User: I want to learn what makes a small three-helix binder better against the DUF1841 domain-containing protein from Leptospirillum. Here are the two chains.
Target: MNLFDRENQWRFSSIAQRKKVGPLEGEDQSIAELMDLHPELEPFWALGEGSASPQEVDGGIVNPFVHLMFHLQVQNQIEKEYPPEVKMAFLRLVEQGLSDHDALHAIIGVFADIAFRATRRAQTFDETEYVSSLSRLTVG
Starting binder: NEDFAERLHILFYDMYFVLQQYKKMGDREKVKEIYEEFLEVLDEYKDELEEEDVELYLRAFERLYRQ

Modelled complex:
Amino acid sequence: MNLFDRENQWRFSSIAQRKKVGPLEGEDQSIAELMDLHPELEPFWALGEGSASPQEVDGGIVNPFVHLMFHLQVQNQIEKEYPPEVKMAFLRLVEQGLSDHDALHAIIGVFADIAFRATRRAQTFDETEYVSSLSRLTVG
Amino acid sequence: NEDFAERLHILFYDMYFVLQQYKKMGDREKVKEIYEEFLEVLDEYKDELEEEDVELYLRAFERLYRQ
């Protein structure tokens, strides 16, 4: 799946609108639940393609579509247990006291770090470094 | 040029989120690494962005780094 495809951006805007009317089904319902975990992003879903640009909230930067796509990627890795170190890190971080959502964010941080470096270097995603970094991920 | 600017905005959001997570996890080495890389990347490409966007990135990253 192309995480930054315009088709995905339109889908997310549609889900944000439809979730207000009633429950959705399948993956669309899962996406709606992720949106509800980020109420601070609610005003931005109506922007559609415009929300691909960063927005400033309380002096920080938000990009709701990129953020949600990272969530979906990591949650898929956990569901498939591939690489297995993702689920191991998730369980370890929760045992160390993080909420489920904060543990996911920490893992997304590692994933995003390696992903942007691969893009900058025109290289494939470095799975070996991802696994190594996940193994070292701990509440400091 | 518009497509490139869009890719830069995605890159800087990615870096901002990464910096935020390493701050929360207390990984001071990674925090410094990401912030220094952000400054290098922004300096390299600032002419591709609107001045107000460059100022936004500088302000947001510095605030996060100093927290």
How does the starting design sit?

Model: Everything here, poses and outcomes alike, is computed; nothing has been measured. In the model, binder helix 1 does most of the work. Its Tyr13 lies against target Ile61, Val62, Asn63, Val66 and His67, with a hydrogen bond to His67, while Phe17 reaches His67, His105, Ile108 and Gly109. Helix 2 meets target Phe116 through Ile34 and Glu37, and forms salt bridges with Asp113, Arg117 and Arg120. Helix 3 covers target Pro54, Glu56, Gly59 and Ile61. This design is the first template; each later design is compared with the best so far.

User: Start with helix 1: His9→Phe/Tyr13→Glu/Gln21→His. What happens?

Model: Predicted binding is strongly reduced, so the template stays as it is. Tyr13 loses its contacts with target Ile61, Val62 and His67, including the hydrogen bond. Glu13 keeps only Asn63 and Val66, with its side chain hydrogen-bonded to the Asn63 backbone. Phe9 gives up Pro54 for a slight touch on Ala52, and His21 keeps Gly109 but not His105. A charged side chain probably suits the mostly greasy surface under position 13 poorly, though the three swaps aren't separated.

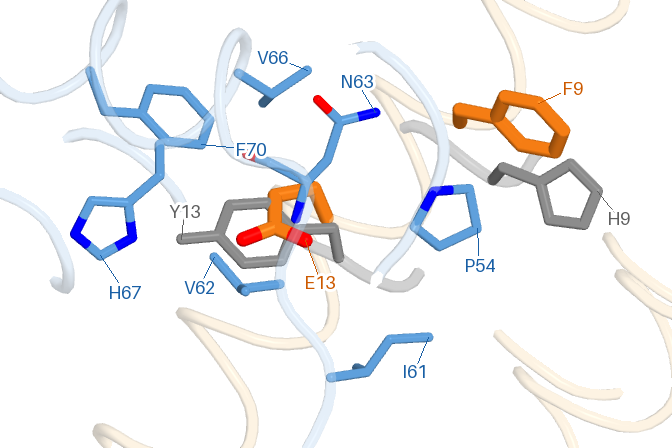
Tyr13→Glu and His9→Phe near target Pro54, Ile61, Val62, Asn63, Val66, His67 and Phe70, with old side chains gray, new ones orange and target residues blue. Throughout, dashed lines are the polar contacts of just the one model drawn; the discussion ignores those that don't recur across predictions.

User: Now a single swap near the start of helix 1: Glu6→Phe.

Model: This one is predicted to be beneficial, and it becomes the template. Glu6 makes only slight contact with target Ala52, whereas Phe6 lies against Arg6, Gln9, Ala52 and Phe65. The likely reason is that a large aromatic ring covers surface the glutamate leaves open.

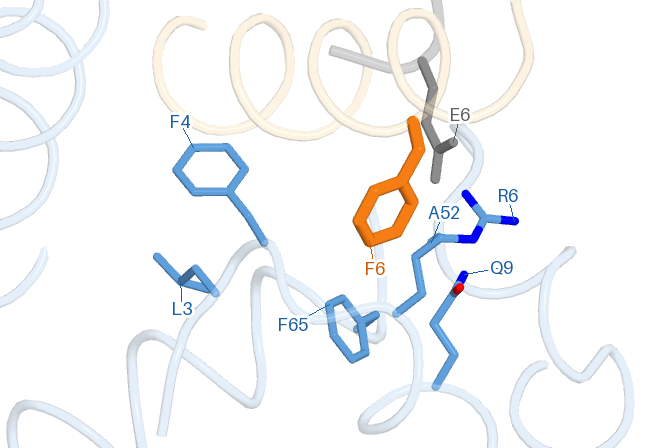
Glu6→Phe, with target Leu3, Phe4, Arg6, Gln9, Ala52 and Phe65 drawn.

User: Further along the same helix, Val18→Lys?

Model: Strongly deleterious, by prediction, and the template is kept. Val18 sits against target Ala112 and Asp113. Lys18 touches Gly109 instead, and the whole computed pose shifts. Despite its positive charge, the lysine gains no salt bridge with Asp113. A long, charged side chain is probably a poor replacement for a compact greasy one here.

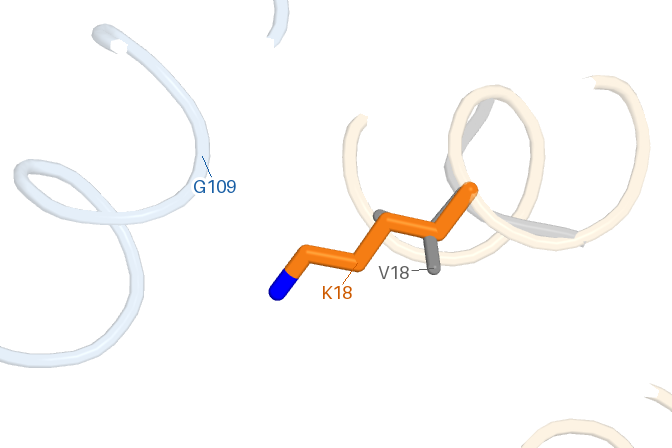
Val18→Lys, with the old binder laid onto the new pose and target Gly109 drawn.

User: What about Phe6→Leu/Ile10→His?

Model: Predicted binding drops sharply, and neither swap is carried forward. Leu6 keeps target Ala52 but loses Arg6, Gln9 and Phe65. His10 still meets Phe4 and gains a hydrogen bond to Asn63, yet it gives up Val66. Less greasy contact at both positions may explain the result, but the pair doesn't show which swap matters more.

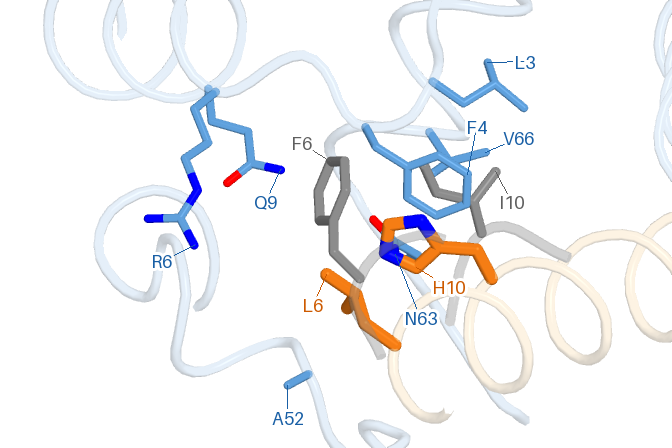
Phe6→Leu and Ile10→His, with target Leu3, Phe4, Arg6, Gln9, Ala52, Asn63 and Val66 drawn.

User: Move to helices 2 and 3: Ile34→Arg/Tyr57→Ile.

Model: The model puts this design far below the template, which stands. Ile34 rests on target Phe116. Arg34 leaves that ring and forms a salt bridge with Asp113, but it also comes close to Arg117, another positive charge. In helix 3, Ile57 keeps Pro54 and loses Ile61. Repulsion from Arg117 may offset what Arg34 gains, although the loss at position 57 could contribute as well.

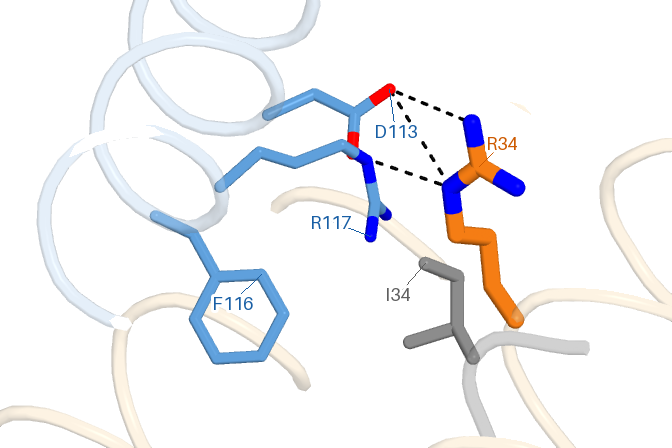
Ile34→Arg, with target Asp113, Phe116 and Arg117 drawn.

User: Back in helix 1, try Met15→Ala/Gln21→Glu.

Model: Predicted binding is improved, so both swaps join the template. Their own contacts hardly change: Ala15 still meets target Phe116, as Met15 does, and Glu21 still meets His105 and Gly109. Nearby, binder Leu11 gains Thr119 and Phe17 gains Phe70. These small changes don't clearly explain the gain, and the pair leaves open which swap brings it.

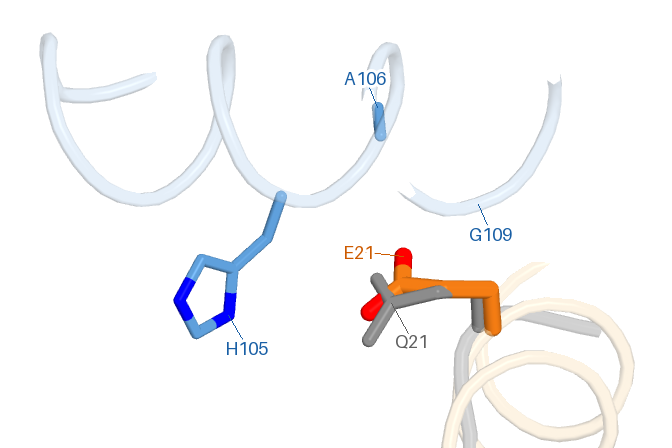
Gln21→Glu, with target His105, Ala106 and Gly109 drawn.

User: On helix 3, what does Arg59→Thr/Phe61→Trp do?

Model: It is predicted to be deleterious, and the template doesn't change. Arg59 holds a salt bridge with target Glu56; Thr59 has no lasting contact with the target. Phe61 only grazes Ile61, and Trp61 loses even that. Threonine has no charge with which to replace the salt bridge, which is a plausible reason for the drop.

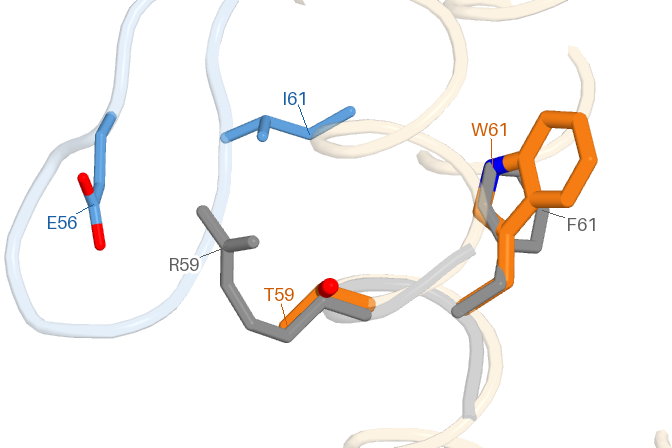
Arg59→Thr and Phe61→Trp, with target Glu56 and Ile61 drawn.

User: And Leu56→Gln, on the same helix?

Model: Predicted binding is essentially unchanged, so the template keeps Leu56. Leu56 meets target Pro54, Glu56 and Ile61; Gln56 keeps the first and last of these. Around it, binder Arg59 loses its salt bridge with Glu56, while binder Glu37 gains one with Arg117. Those two changes may roughly cancel.

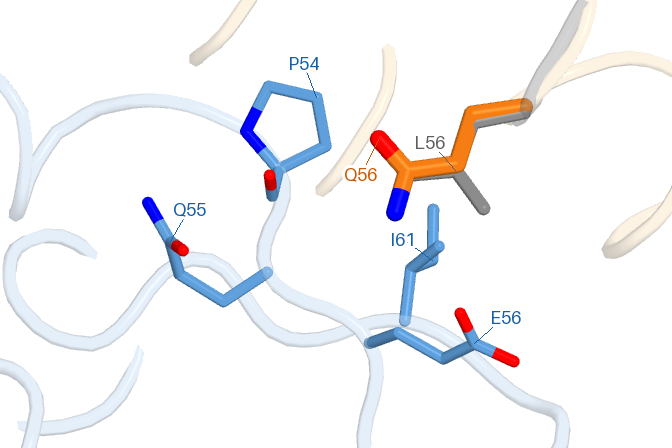
Leu56→Gln, with target Pro54, Gln55, Glu56 and Ile61 drawn.

User: Next is a triple, Leu11→Gln/Phe17→Tyr/Leu56→Phe.

Model: A large predicted loss, and none of the three is kept. Gln11 still touches target Phe116 but trades Thr119 for Arg120. Tyr17 keeps His67, Ile108 and Gly109 and loses Phe70; its side chain now hydrogen-bonds to the backbone of His105. Phe56 has the same contacts as Leu56. A polar glutamine is probably a weaker partner for the Phe116 ring, but the triple can't assign the blame.

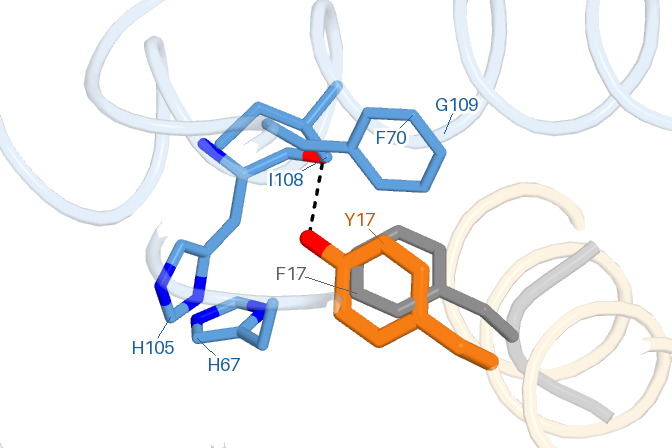
Phe17→Tyr, with target His67, Phe70, His105, Ile108 and Gly109 drawn.

User: How about two conservative changes, Ile10→Val/Ile34→Leu?

Model: Together they are predicted to be beneficial, and both enter the template. Val10 keeps the contacts of Ile10 with target Phe4 and Val66. In helix 2, Ile34 only skims Asp113 and Arg117 in this template, while Leu34 settles against Phe116. That greasy contact may account for the gain, though the swaps aren't tested apart.

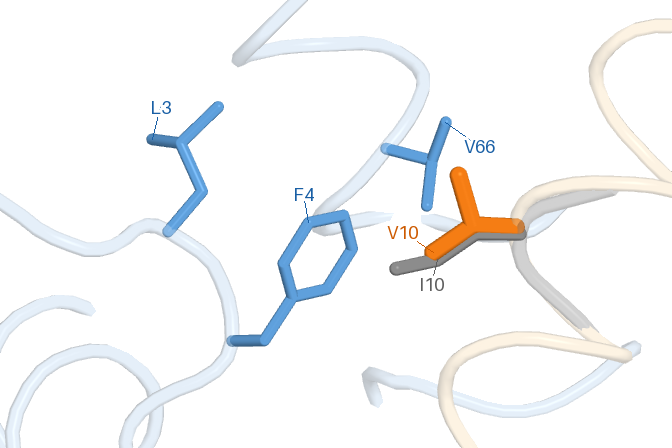
Ile10→Val, with target Leu3, Phe4 and Val66 drawn.

User: His9→Asn/Glu37→Asp?

Model: Close to neutral in the predictions, so the template stays put. Asn9 exchanges target Ser53 and Pro54 for Ala52, and its side chain hydrogen-bonds to the backbones of Ser51 and Ser53. Asp37 keeps the salt bridge with Arg120 but loses the one with Arg117. The new hydrogen bonds may make up for that loss.

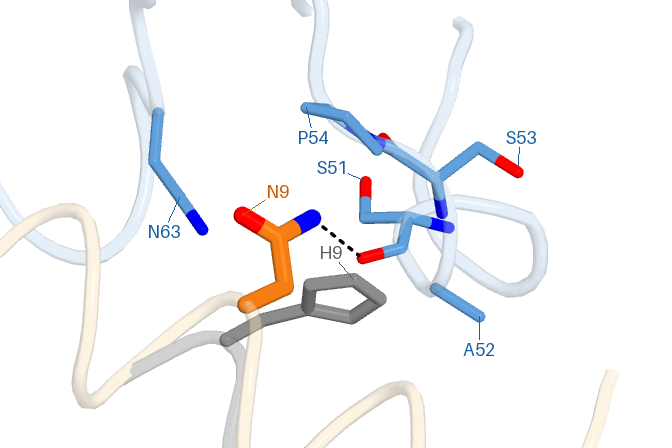
His9→Asn, with target Ser51, Ala52, Ser53, Pro54 and Asn63 drawn.

User: Now Val10→Asp/Tyr13→Phe, both in helix 1.

Model: Predicted binding is strongly reduced, and the template is retained. Asp10 touches target Leu3 and Phe4 but loses Val66. Phe13 loses the hydrogen bond to His67 along with its contacts on Val66, His67 and Phe70, sitting against Pro54, Ile61, Val62 and Asn63 instead. A negative charge among greasy residues is a likely problem at position 10, but the lost tyrosine hydroxyl may matter too.

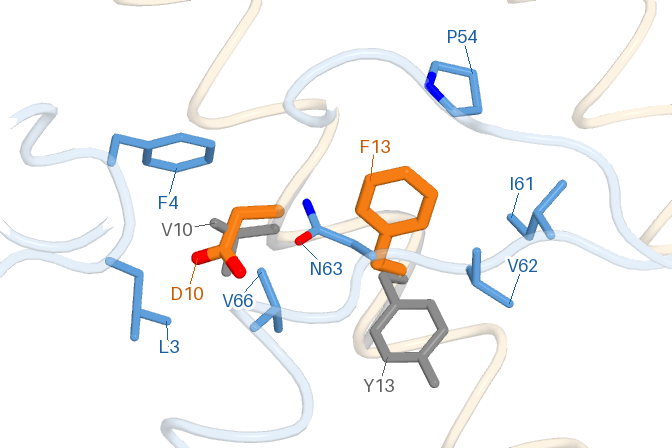
Val10→Asp and Tyr13→Phe, with target Leu3, Phe4, Pro54, Ile61, Val62, Asn63 and Val66 drawn.

User: What does Ala5→Arg/Asp14→Phe/Ala60→Tyr give?

Model: It gives improved predicted binding, and all three swaps go into the template. Asp14 touches target Phe70, Ala112 and Phe116, and its side chain hydrogen-bonds to the Phe116 backbone. Phe14 gives up that bond and adds Phe4, Val66 and Ala115. In helix 3, Tyr60 keeps Gly60 and Ile61, adds Gly59 and Glu56, and hydrogen-bonds to Glu56. Arg5 only brushes Glu49. The broader aromatic contact probably helps, but the credit belongs to the trio.

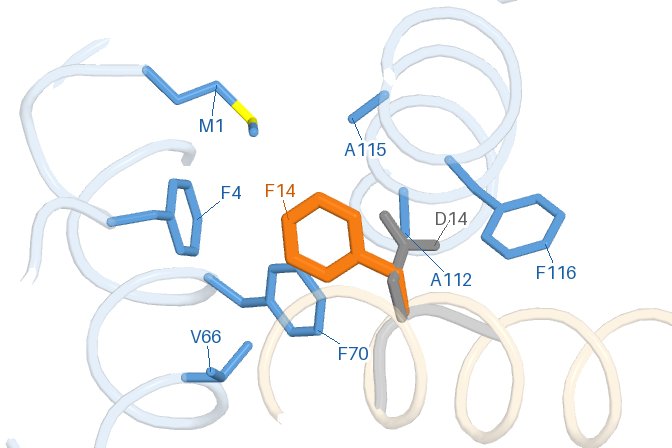
Asp14→Phe, with target Met1, Phe4, Val66, Phe70, Ala112, Ala115 and Phe116 drawn.

User: Return to position 6 with Phe6→Ile alone.

Model: Predicted to be deleterious; Phe6 remains in the template. In this template Phe6 meets target Phe4, Asp5, Arg6, Gln9, Ala52 and Phe65, and Ile6 keeps only Arg6. The smaller, non-aromatic side chain probably can't cover the same area.

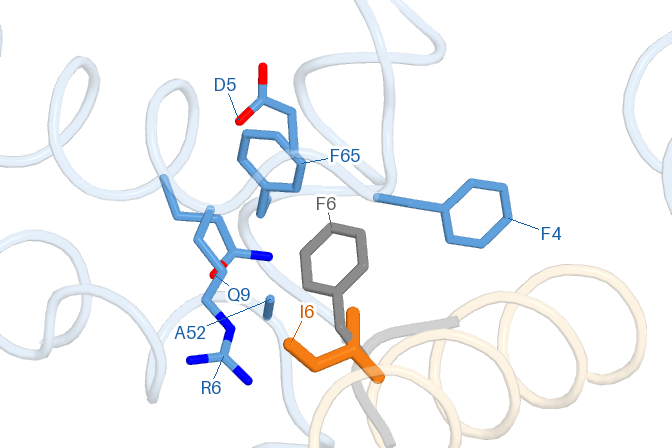
Phe6→Ile, with target Phe4, Asp5, Arg6, Gln9, Ala52 and Phe65 drawn.

User: Phe14→Val/Glu37→Asp/Tyr60→His?

Model: The predictions rank this design far lower, and the template holds. Val14 keeps target Phe70, Ala112 and Phe116 but loses Phe4, Val66 and Ala115. Asp37 keeps its salt bridge with Arg120 and loses contact with Phe116. His60 retains the hydrogen bond to Glu56 and loses only Gly59. The reduced bulk at position 14 is a reasonable suspect, not an isolated cause.

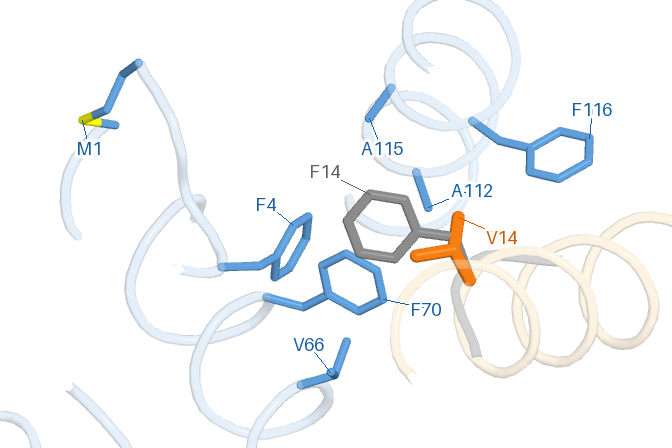
Phe14→Val, with target Met1, Phe4, Val66, Phe70, Ala112, Ala115 and Phe116 drawn.

User: And Ala15→His by itself?

Model: Predicted binding is reduced, so Ala15 stays. His15 still meets target Phe116, but its neighbors lose contacts: binder Leu11 with Thr119, Leu34 with Phe116, and Val41 with Arg120. The bulkier histidine may be crowding them.

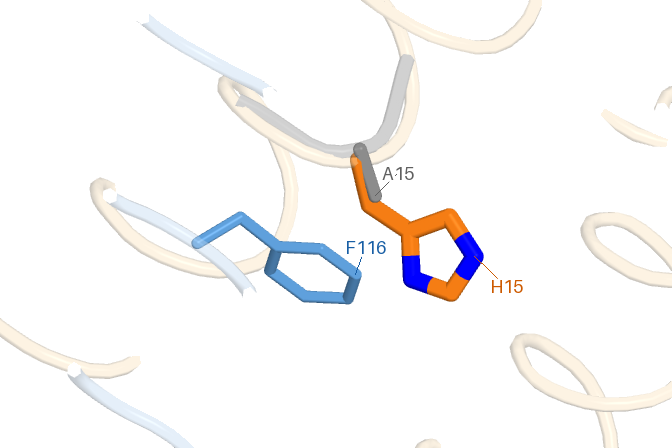
Ala15→His, with target Phe116 drawn.

User: Phe6→Met/Tyr13→Ile/Glu21→Thr?

Model: This triple is strongly deleterious in the predictions, and the template is unchanged. Met6 keeps only target Phe4 and Ala52. Ile13 keeps Val62, Asn63 and Val66 but loses Phe70, His67 and the hydrogen bond to it. Thr21 loses His105 and merely skims Gly109. Losing two aromatic side chains at once is a likely contributor, though the swaps aren't separated.

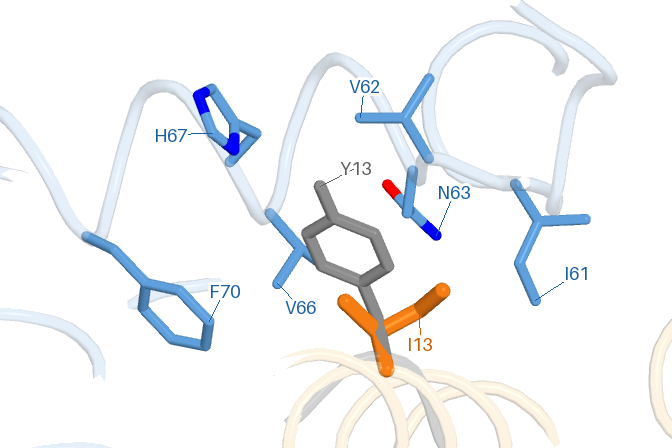
Tyr13→Ile, with target Ile61, Val62, Asn63, Val66, His67 and Phe70 drawn.

User: Which design comes out best overall?

Model: The template set by Ala5→Arg/Asp14→Phe/Ala60→Tyr. It also carries Glu6→Phe, Ile10→Val, Met15→Ala, Gln21→Glu and Ile34→Leu. Its predicted binding is far better than the starting design's, and its modelled interface is confident.
Final binder: NEDFRFRLHVLFYFAYFVLQEYKKMGDREKVKELYEEFLEVLDEYKDELEEEDVELYLRYFERLYRQ

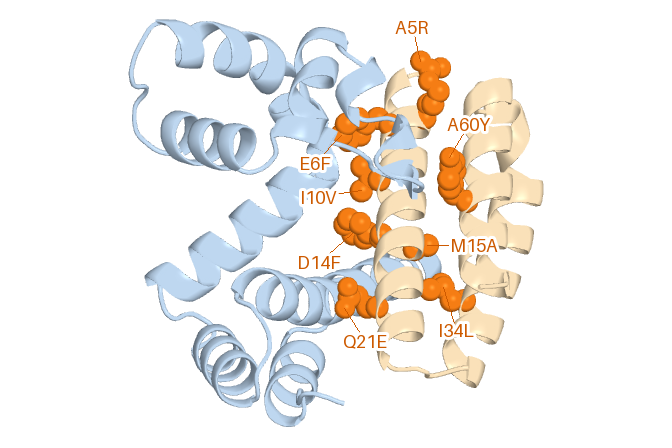
The whole final complex, with the target pale blue, the binder pale orange and the side chains that differ from the start shown as orange spheres.

User: So what does this target want from a binder?

Model: Mostly, the predictions favor a helix 1 that presents large aromatic and compact greasy side chains. Position 6 has the clearest case: phenylalanine beats both glutamate and isoleucine in single swaps, and leucine and methionine appear only in losing combinations. Position 13 favors tyrosine, which joins greasy contact to a hydrogen bond with target His67; glutamate, phenylalanine and isoleucine all appear in designs that fall far behind, always with other swaps. Phenylalanine at 14 looks favorable too, on evidence from combinations only.

Between these, position 10 seems to want valine or isoleucine rather than histidine or aspartate, again judging from combinations. Position 18 favors valine over lysine, and position 15 favors alanine over histidine, each in a single swap. Position 21 accepts glutamate, while histidine and threonine there occur only in losing triples.

On helix 2, leucine at 34 suits target Phe116, and arginine there is best avoided because Arg117 is close, though both were tried in pairs. An acidic residue at 37 can pair with target Arg120; shortening it to aspartate is neutral in one combination and part of a large loss in another. On helix 3, the predictions favor keeping Arg59 opposite target Glu56 and Tyr60 over Glu56 to Ile61, with less certainty because neither is tested alone. Position 56 is more forgiving, since glutamine does about as well as leucine.

The main things to avoid are charge placed against the greasy patch around target Phe4, Val66 and Ala112, and small side chains where a broad ring already fits. All of this describes what the predictions favor; whether any of these designs really binds is unknown.